# Side-chain swaps in a minibinder against a UPF0033 domain

The target was a bacterial UPF0033 domain-containing protein, possibly one domain of it: MSSGSLDLRGTPCPVNFIRCRLALEALQPGDLLNVQLDRGEPEEMVIPGLREAGHRVEITDDSSSWIVLRVVCGG

The starting design was an 84-residue minibinder: SNSSPDELVPISDERIRMHGRAAAEYIHAKRLKKAGITEPDPAVLAALIEEVTREIRRRHEAAGPKGSKRLFRFTVRVMDEMAA

Predicted starting complex, target first:
Amino acid sequence: MSSGSLDLRGTPCPVNFIRCRLALEALQPGDLLNVQLDRGEPEEMVIPGLREAGHRVEITDDSSSWIVLRVVCGG
Amino acid sequence: SNSSPDELVPISDERIRMHGRAAAEYIHAKRLKKAGITEPDPAVLAALIEEVTREIRRRHEAAGPKGSKRLFRFTVRVMDEMAA
């Protein structure tokens, strides 16, 4: 099992989403990707987009001015 | 300039090109992975950027000058269709 990390704070849509998709292409099903993401449009667009692409997405830290996602690669 | 990026107006050509480049990089990477190739081809990528940007622009113009939510959807749809 392996994991990756992306800091996408300051990265606008859709570049933030596409970078997540690229990182997940390098992972195997069940692998983890941790993502730092701005609130607002990024969370509104990226989270549903990754779920529609077949990945599981959980917000693991929602206490800051930005959020942390744990994304489980669905293949 | 009178037309700054912080206005609530139609997406600029520069933003459409940014979307096209990002989507093309994804498409190229996915095609290379399927072919078992690890090195990007700059000439192929450059041509792909132009093709993807043109298609995103076409869809954006056909749908009218709406905000980034519509452009995001068009970009992702083009990306997924061309990477399939």

All structures and binding effects described here were predicted by computation, and none was measured.

The binder rested on the target through helices 1 and 3. On helix 1, M18, H19 and A22 covered a nonpolar patch formed by target P12, P14, V15 and I18. Binder Y26 lay against target R21, L22 and E25 and hydrogen-bonded to R21 and E25, while binder K30 and K33 formed salt bridges with that same glutamate. On helix 3, F72 nestled among target C13, P14, F17 and M45. Binder T75, V76 and M79 met target P14, F17 and I18 respectively, and binder D80 paired with target R21.

Each variant was built from the best design so far, the incumbent, and compared with it.

## 1. H19Y, T75F, V76Y

The variant carrying H19Y, T75F and V76Y ranked lower than the starting design and was dropped. Binder Y19 and F75 stayed on target P14 and added C13 and I18 respectively, while binder Y76 stayed on target F17. Binder R73 also gained a salt bridge with target E52. These gains did not explain the decline, though the larger rings may have fitted awkwardly.

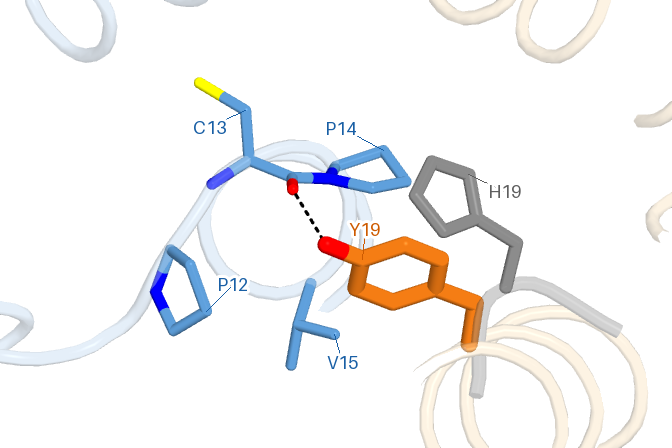
H19Y beside target P12, C13, P14 and V15, with the old side chain gray, the new one orange and target residues blue. Dashes in these pictures mark polar contacts in a single prediction; the text goes by what most predictions agree on, which may be fewer bonds.

## 2. E25V, Y26A

With binder swaps E25V and Y26A, the modelled interaction got weaker. Binder position 25 only grazed target L22 either way. A26 still touched L22 but lost the tyrosine's packing and hydrogen bonds with target R21 and E25, and binder K33 lost its salt bridge. Removing the tyrosine seemed the likelier cause, and the starting design remained the incumbent.

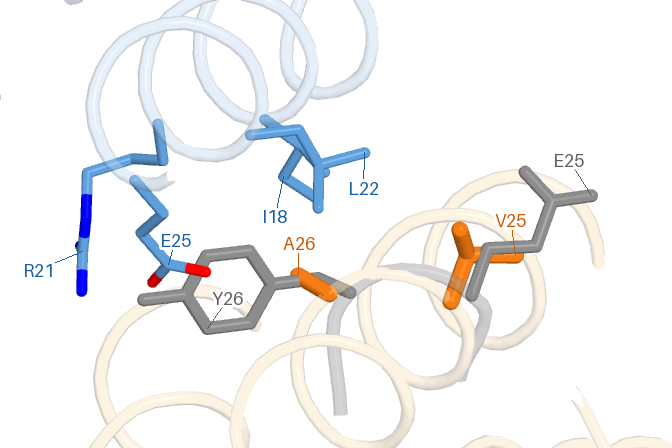
Binder swaps Y26A and E25V near target I18, R21, L22 and E25.

## 3. Y26G, F72Y, T75R

Combining Y26G, F72Y and T75R gave a design predicted to bind far worse, and it was discarded. It could not be placed reliably on the target, so its contacts were unknown. Glycine removed the Y26 side chain and may have loosened helix 1, while the other swaps added polarity where the binder had covered nonpolar target P14.

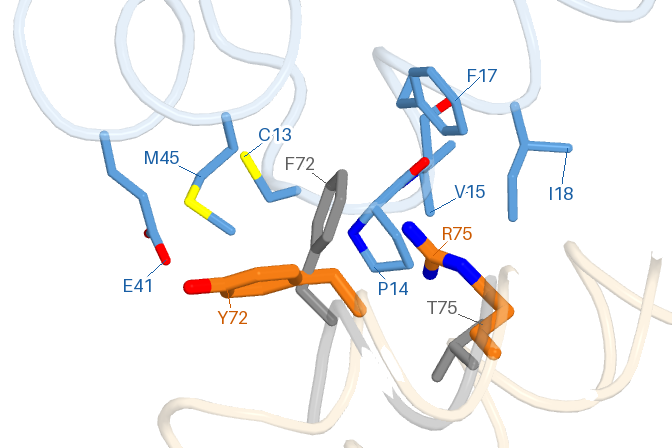
F72Y and T75R, overlaid on the earlier design's pose, near target P14, F17, I18 and M45.

## 4. P42E, V76T

The variant with P42E and V76T ranked higher and became the incumbent. Binder position 42, in helix 2, had no lasting contact with the target before or after. T76 lay against target F17 as the similarly shaped valine had, and binder M18 lost its contact with target P12. The contacts did not account for the gain, and neither swap could be credited alone.

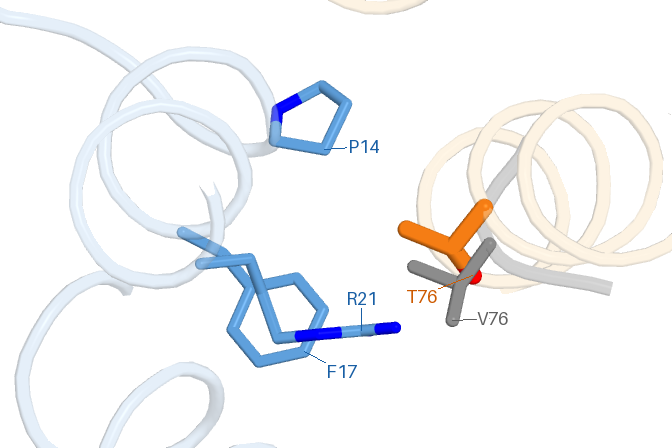
V76T with target P14, F17 and R21.

## 5. K33Q, R73A

K33Q with R73A made the modelled interaction much weaker than the new incumbent's. Binder K33 had held target E25 by a salt bridge and a hydrogen bond to its backbone, and the shorter, neutral glutamine kept neither. Binder Y26 traded packing on target E25 for I18, and binder A22 left target V15. Since position 73 had no steady partner in either form, the missing lysine was the more plausible cause.

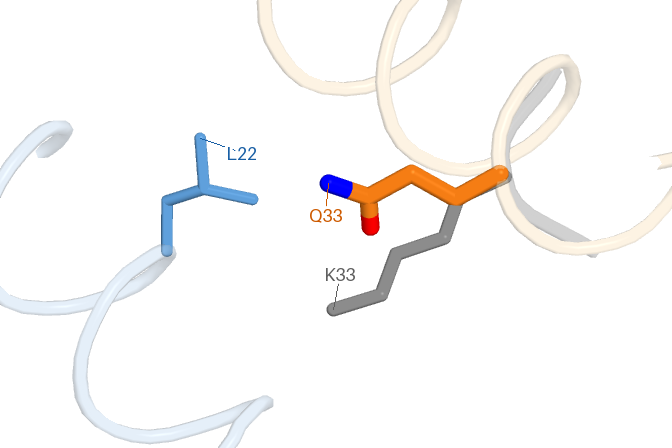
K33Q near target L22, with the old binder overlaid on the new pose.

## 6. E25R, K33F

A binder bearing E25R and K33F ranked far lower. F33 leaned on target E25, but a phenyl ring could supply neither the lysine's charge nor its hydrogen bond. Binder R25 lost that position's faint touch on target L22. A new salt bridge from binder R15 to target E41 apparently did not compensate.

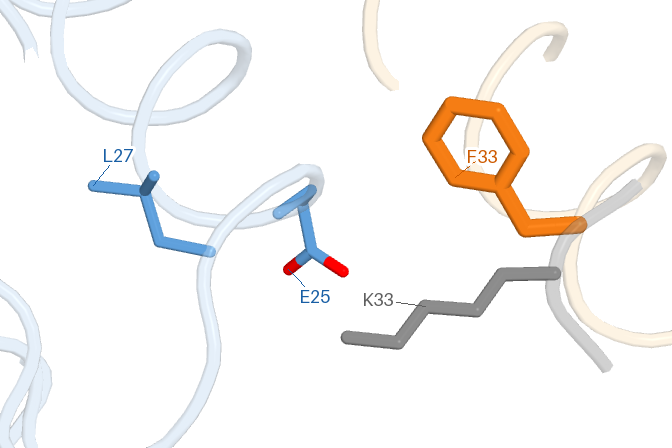
K33F beside target E25 and L27.

## 7. R15Q, K33R, F72A

R15Q, K33R and F72A together were expected to give a weaker binder. R33 kept the hydrogen bond to the backbone of target E25 but, despite its charge, lacked the salt bridge. Binder A72 retained target P14 and M45 while losing C13 and F17, probably leaving that patch underfilled. Binder Q15 gave up a marginal contact with target C13.

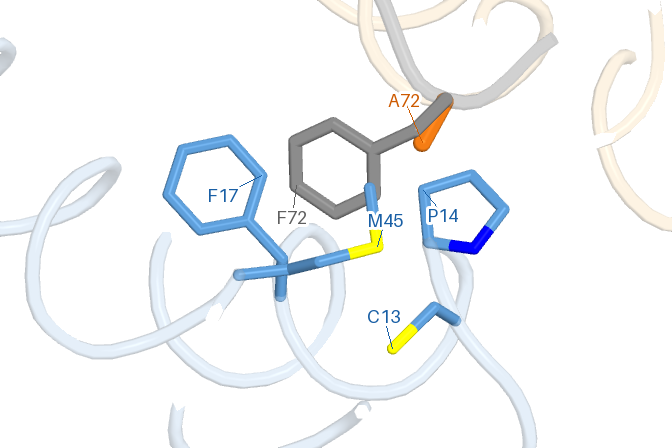
F72A among target C13, P14, F17 and M45.

## 8. Y26W, K69V, R73A

After Y26W, K69V and R73A, the design was predicted to bind far worse. No dependable binding arrangement emerged. Tryptophan is bulkier than tyrosine and lacks its hydroxyl, so it may have suited target R21 and E25 poorly. Binder K69 had rested on target M45, which a short valine might not reach, while binder R73 had no regular partner.

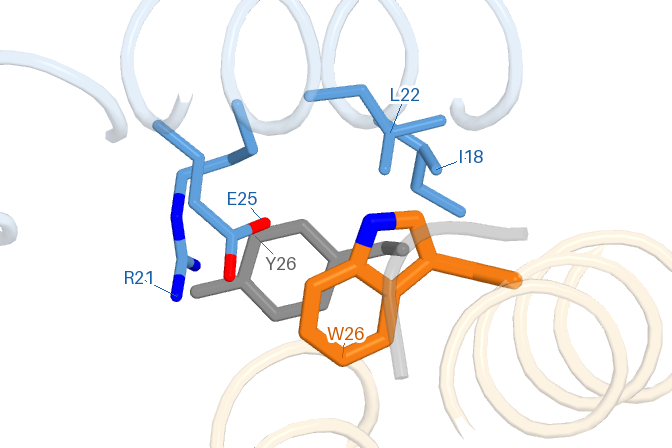
Y26W with target I18, R21, L22 and E25.

## 9. H19Y, S68T, M79F

The swaps H19Y, S68T and M79F left the variant ranked far lower. Binder Y19 covered target P14 and V15, while binder A22 lost V15. Binder T68 settled against target E41, which serine had only brushed. Binder F79 kept target I18 but lost the methionine's contact with R21. Rigid rings may have crowded this surface, although no single swap was isolated.

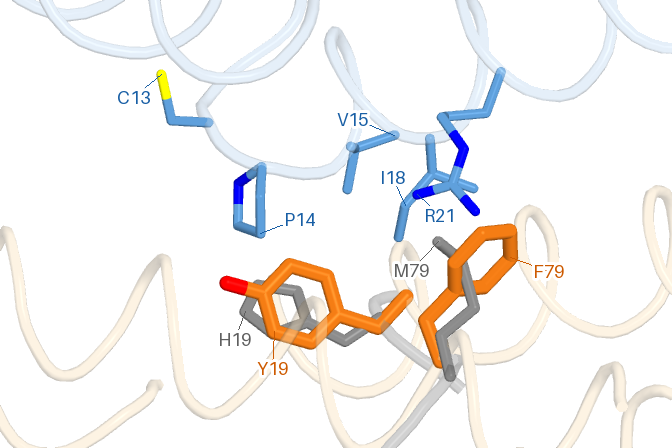
H19Y and M79F near target P14, V15, I18 and R21.

## 10. A22Q, K30Q, K33T

With A22Q, K30Q and K33T, the modelled interaction became much weaker. Both lysine salt bridges to target E25 disappeared: Q30 offered a hydrogen bond, and T33 made no lasting contact. Binder Q22 kept target V15 but lost I18. Binder R15, M18 and Y26 gained contacts with target E41, P14 and I18 respectively, but the lost charge pairing probably mattered more.

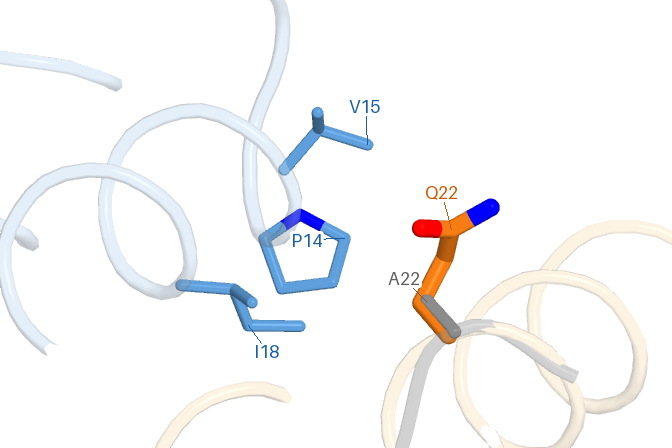
A22Q near target P14, V15 and I18, with the old binder superimposed on the new pose.

## 11. Y26H, F72L

Pairing Y26H with F72L was expected to yield a much weaker binder. H26 only skimmed target I18, L22 and E25, without the tyrosine's hydrogen bonds. Binder L72 kept target P14, F17 and M45 but lost C13. Binder A22 also came away from target V15 and I18, and binder K33 lost its backbone hydrogen bond, suggesting that helix 1 sat less snugly.

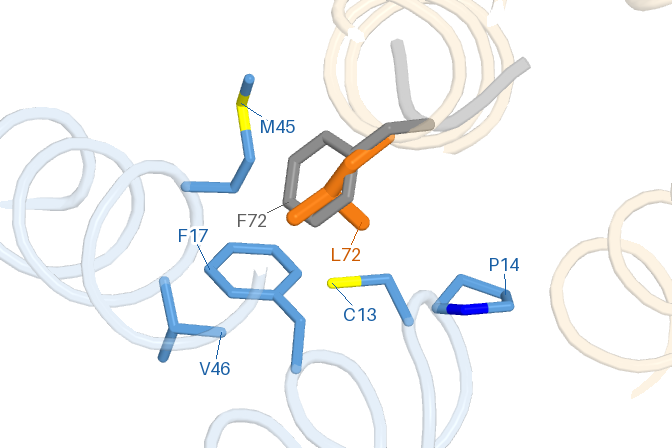
F72L among target C13, P14, F17, M45 and V46.

## 12. R15W, E25Q, T76F

Binder swaps R15W, E25Q and T76F produced a variant that ranked far lower. Its placement was too uncertain to assign contacts. Binder R15 and E25 had been at the fringe, near target C13 and L22, and binder T76 had met target F17. The new rings may have been too large to accommodate.

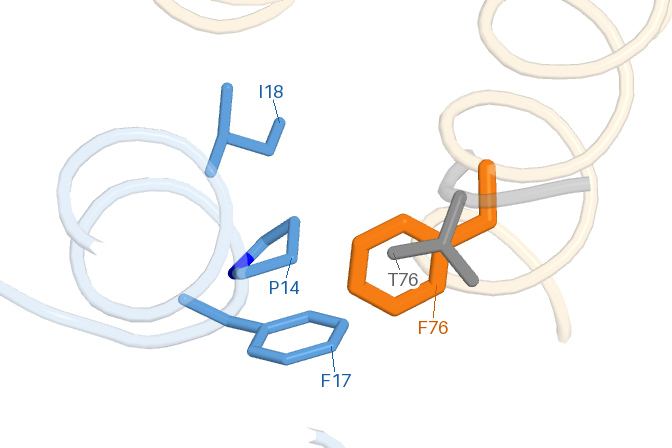
T76F beside target P14, F17 and I18.

## 13. K30N, R73H

The K30N and R73H variant was predicted to bind much worse. N30 hydrogen-bonded to target E25 but lost the lysine's packing and salt bridge, while binder H73 merely grazed target E52. As with the earlier glutamine at position 30, a neutral hydrogen bond appeared to be a poor substitute for a charge pair.

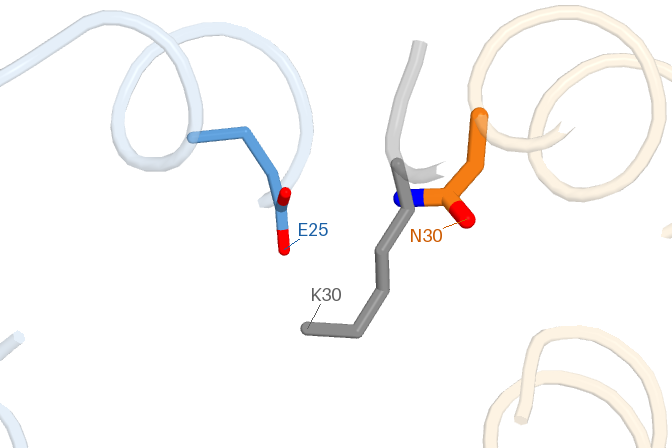
K30N facing target E25.

## 14. S68R, R73Y, D80Q

S68R, R73Y and D80Q made the modelled interaction weaker, so variant 4 remained the incumbent. Neutral Q80 hardly reached target R21, with which the aspartate had formed a salt bridge. Binder R68 lost a faint contact with target E41, and binder Y73 found no steady partner. The broken salt bridge was the simplest explanation, though it was not tested alone.

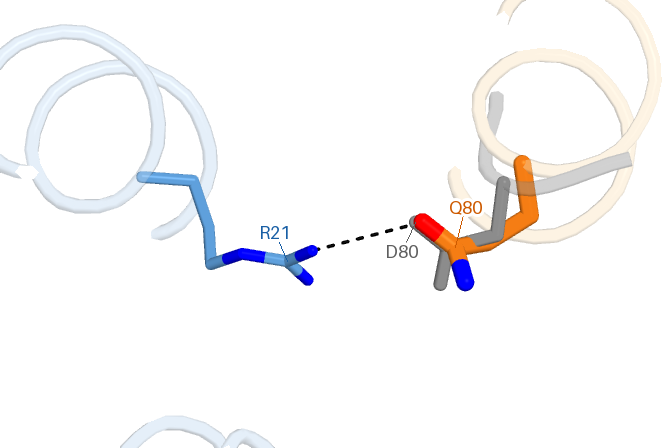
D80Q facing target R21.

## 15. H19T, E39K, T75A

With H19T, E39K and T75A, the design was predicted to bind better and became the incumbent. T19 stayed on target P14, A75 only brushed target P14 and I18, and K39, in a binder loop, made no lasting contact. Binder R15 gained a salt bridge with target E41, and binder M18 regained target P12. Against this, binder A22 lost target V15, and binder D6 came near the like-charged target E41. Smaller side chains may have let the binder settle around the target's P14 loop, but the charge reversal at 39 could also have contributed.

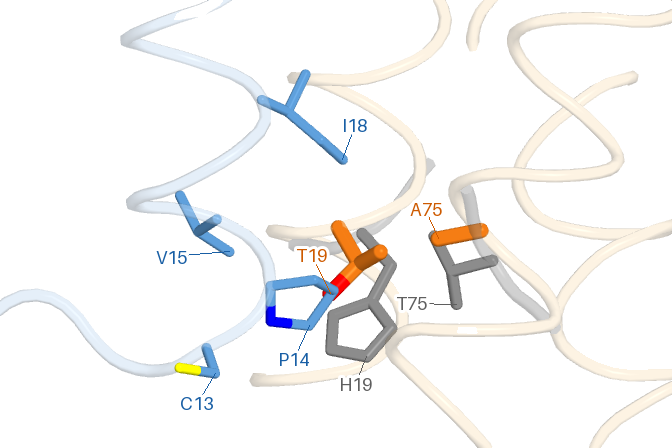
H19T and T75A around target C13, P14, V15 and I18.

## 16. D6Y, T19L, Y26E

Introducing D6Y, T19L and Y26E gave a variant that ranked far below the new incumbent. No trustworthy model of the complex resulted. D6Y removed a negative charge near target E41, but Y26E put one where the tyrosine had bonded to target E25, plausibly causing repulsion. T19L also restored bulk at a position that had faced target P14.

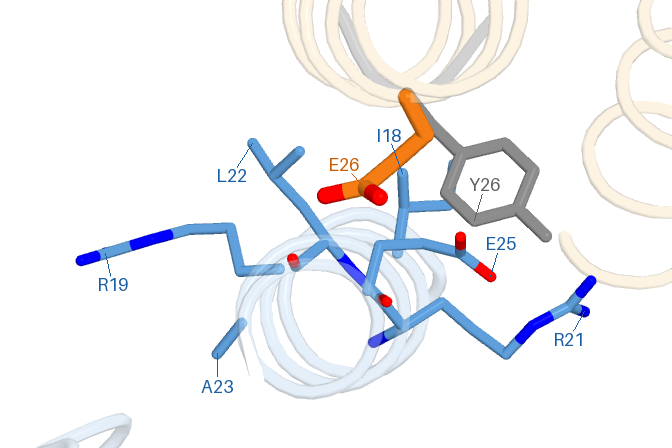
Y26E, overlaid on the earlier design's pose, near target I18, R21, L22 and E25.

## 17. R15K, Y26R

R15K and Y26R were expected to make a far weaker binder. K15 kept its contacts with target P12 and the C13 backbone but lost the salt bridge to E41. Binder R26 paired with target E25, yet sat close to positive target R21, and binder K33 lost its own bridge to E25. These costs probably outweighed the relief of binder D6 no longer lying near target E41.

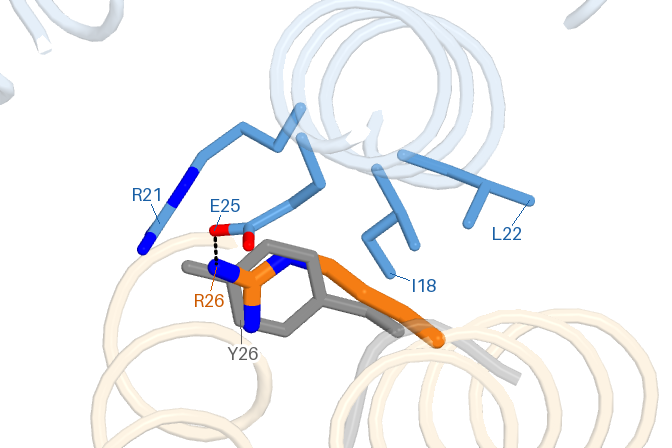
Y26R with target I18, R21, L22 and E25.

## The final design and what the target wanted

Variant 15 was the best overall, carrying H19T, E39K, P42E, T75A and V76T: SNSSPDELVPISDERIRMTGRAAAEYIHAKRLKKAGITKPDEAVLAALIEEVTREIRRRHEAAGPKGSKRLFRFATRVMDEMAA

It ranked far higher than the starting design, and its interface was predicted with confidence.

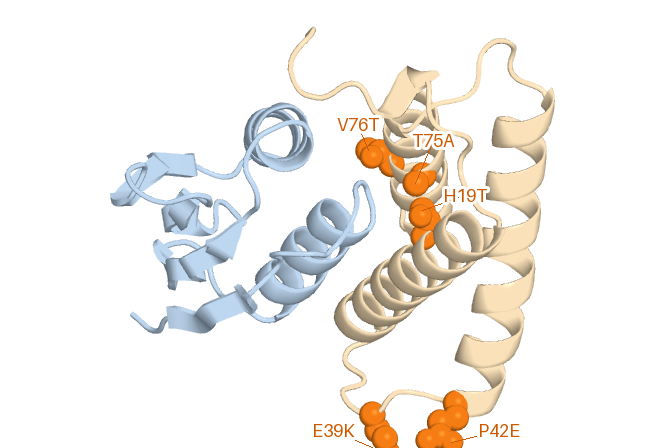
The final complex, with the target pale blue, the binder pale orange and side chains that differ from the start as orange spheres.

The predictions favored a tyrosine at binder position 26, packing against and hydrogen-bonding to target R21 and E25. Around it they favored complementary charges: binder K30 and K33 for target E25, and binder D80 for target R21. Nonpolar cover came from binder F72 on target P14, F17 and M45, binder A22 and M79 on target I18, and binder M18 and L71 on target P12 and P14 respectively. Binder R15 and S68 supplied polar partners for target E41.

The predictions also favored small side chains at binder positions 19, 75 and 76, near target P14 and F17. They disfavored variants that put large aromatics there, replaced Y26 or either lysine facing target E25, shrank F72 or neutralized D80. Because every variant combined swaps, these preferences remained inferences from groups of changes.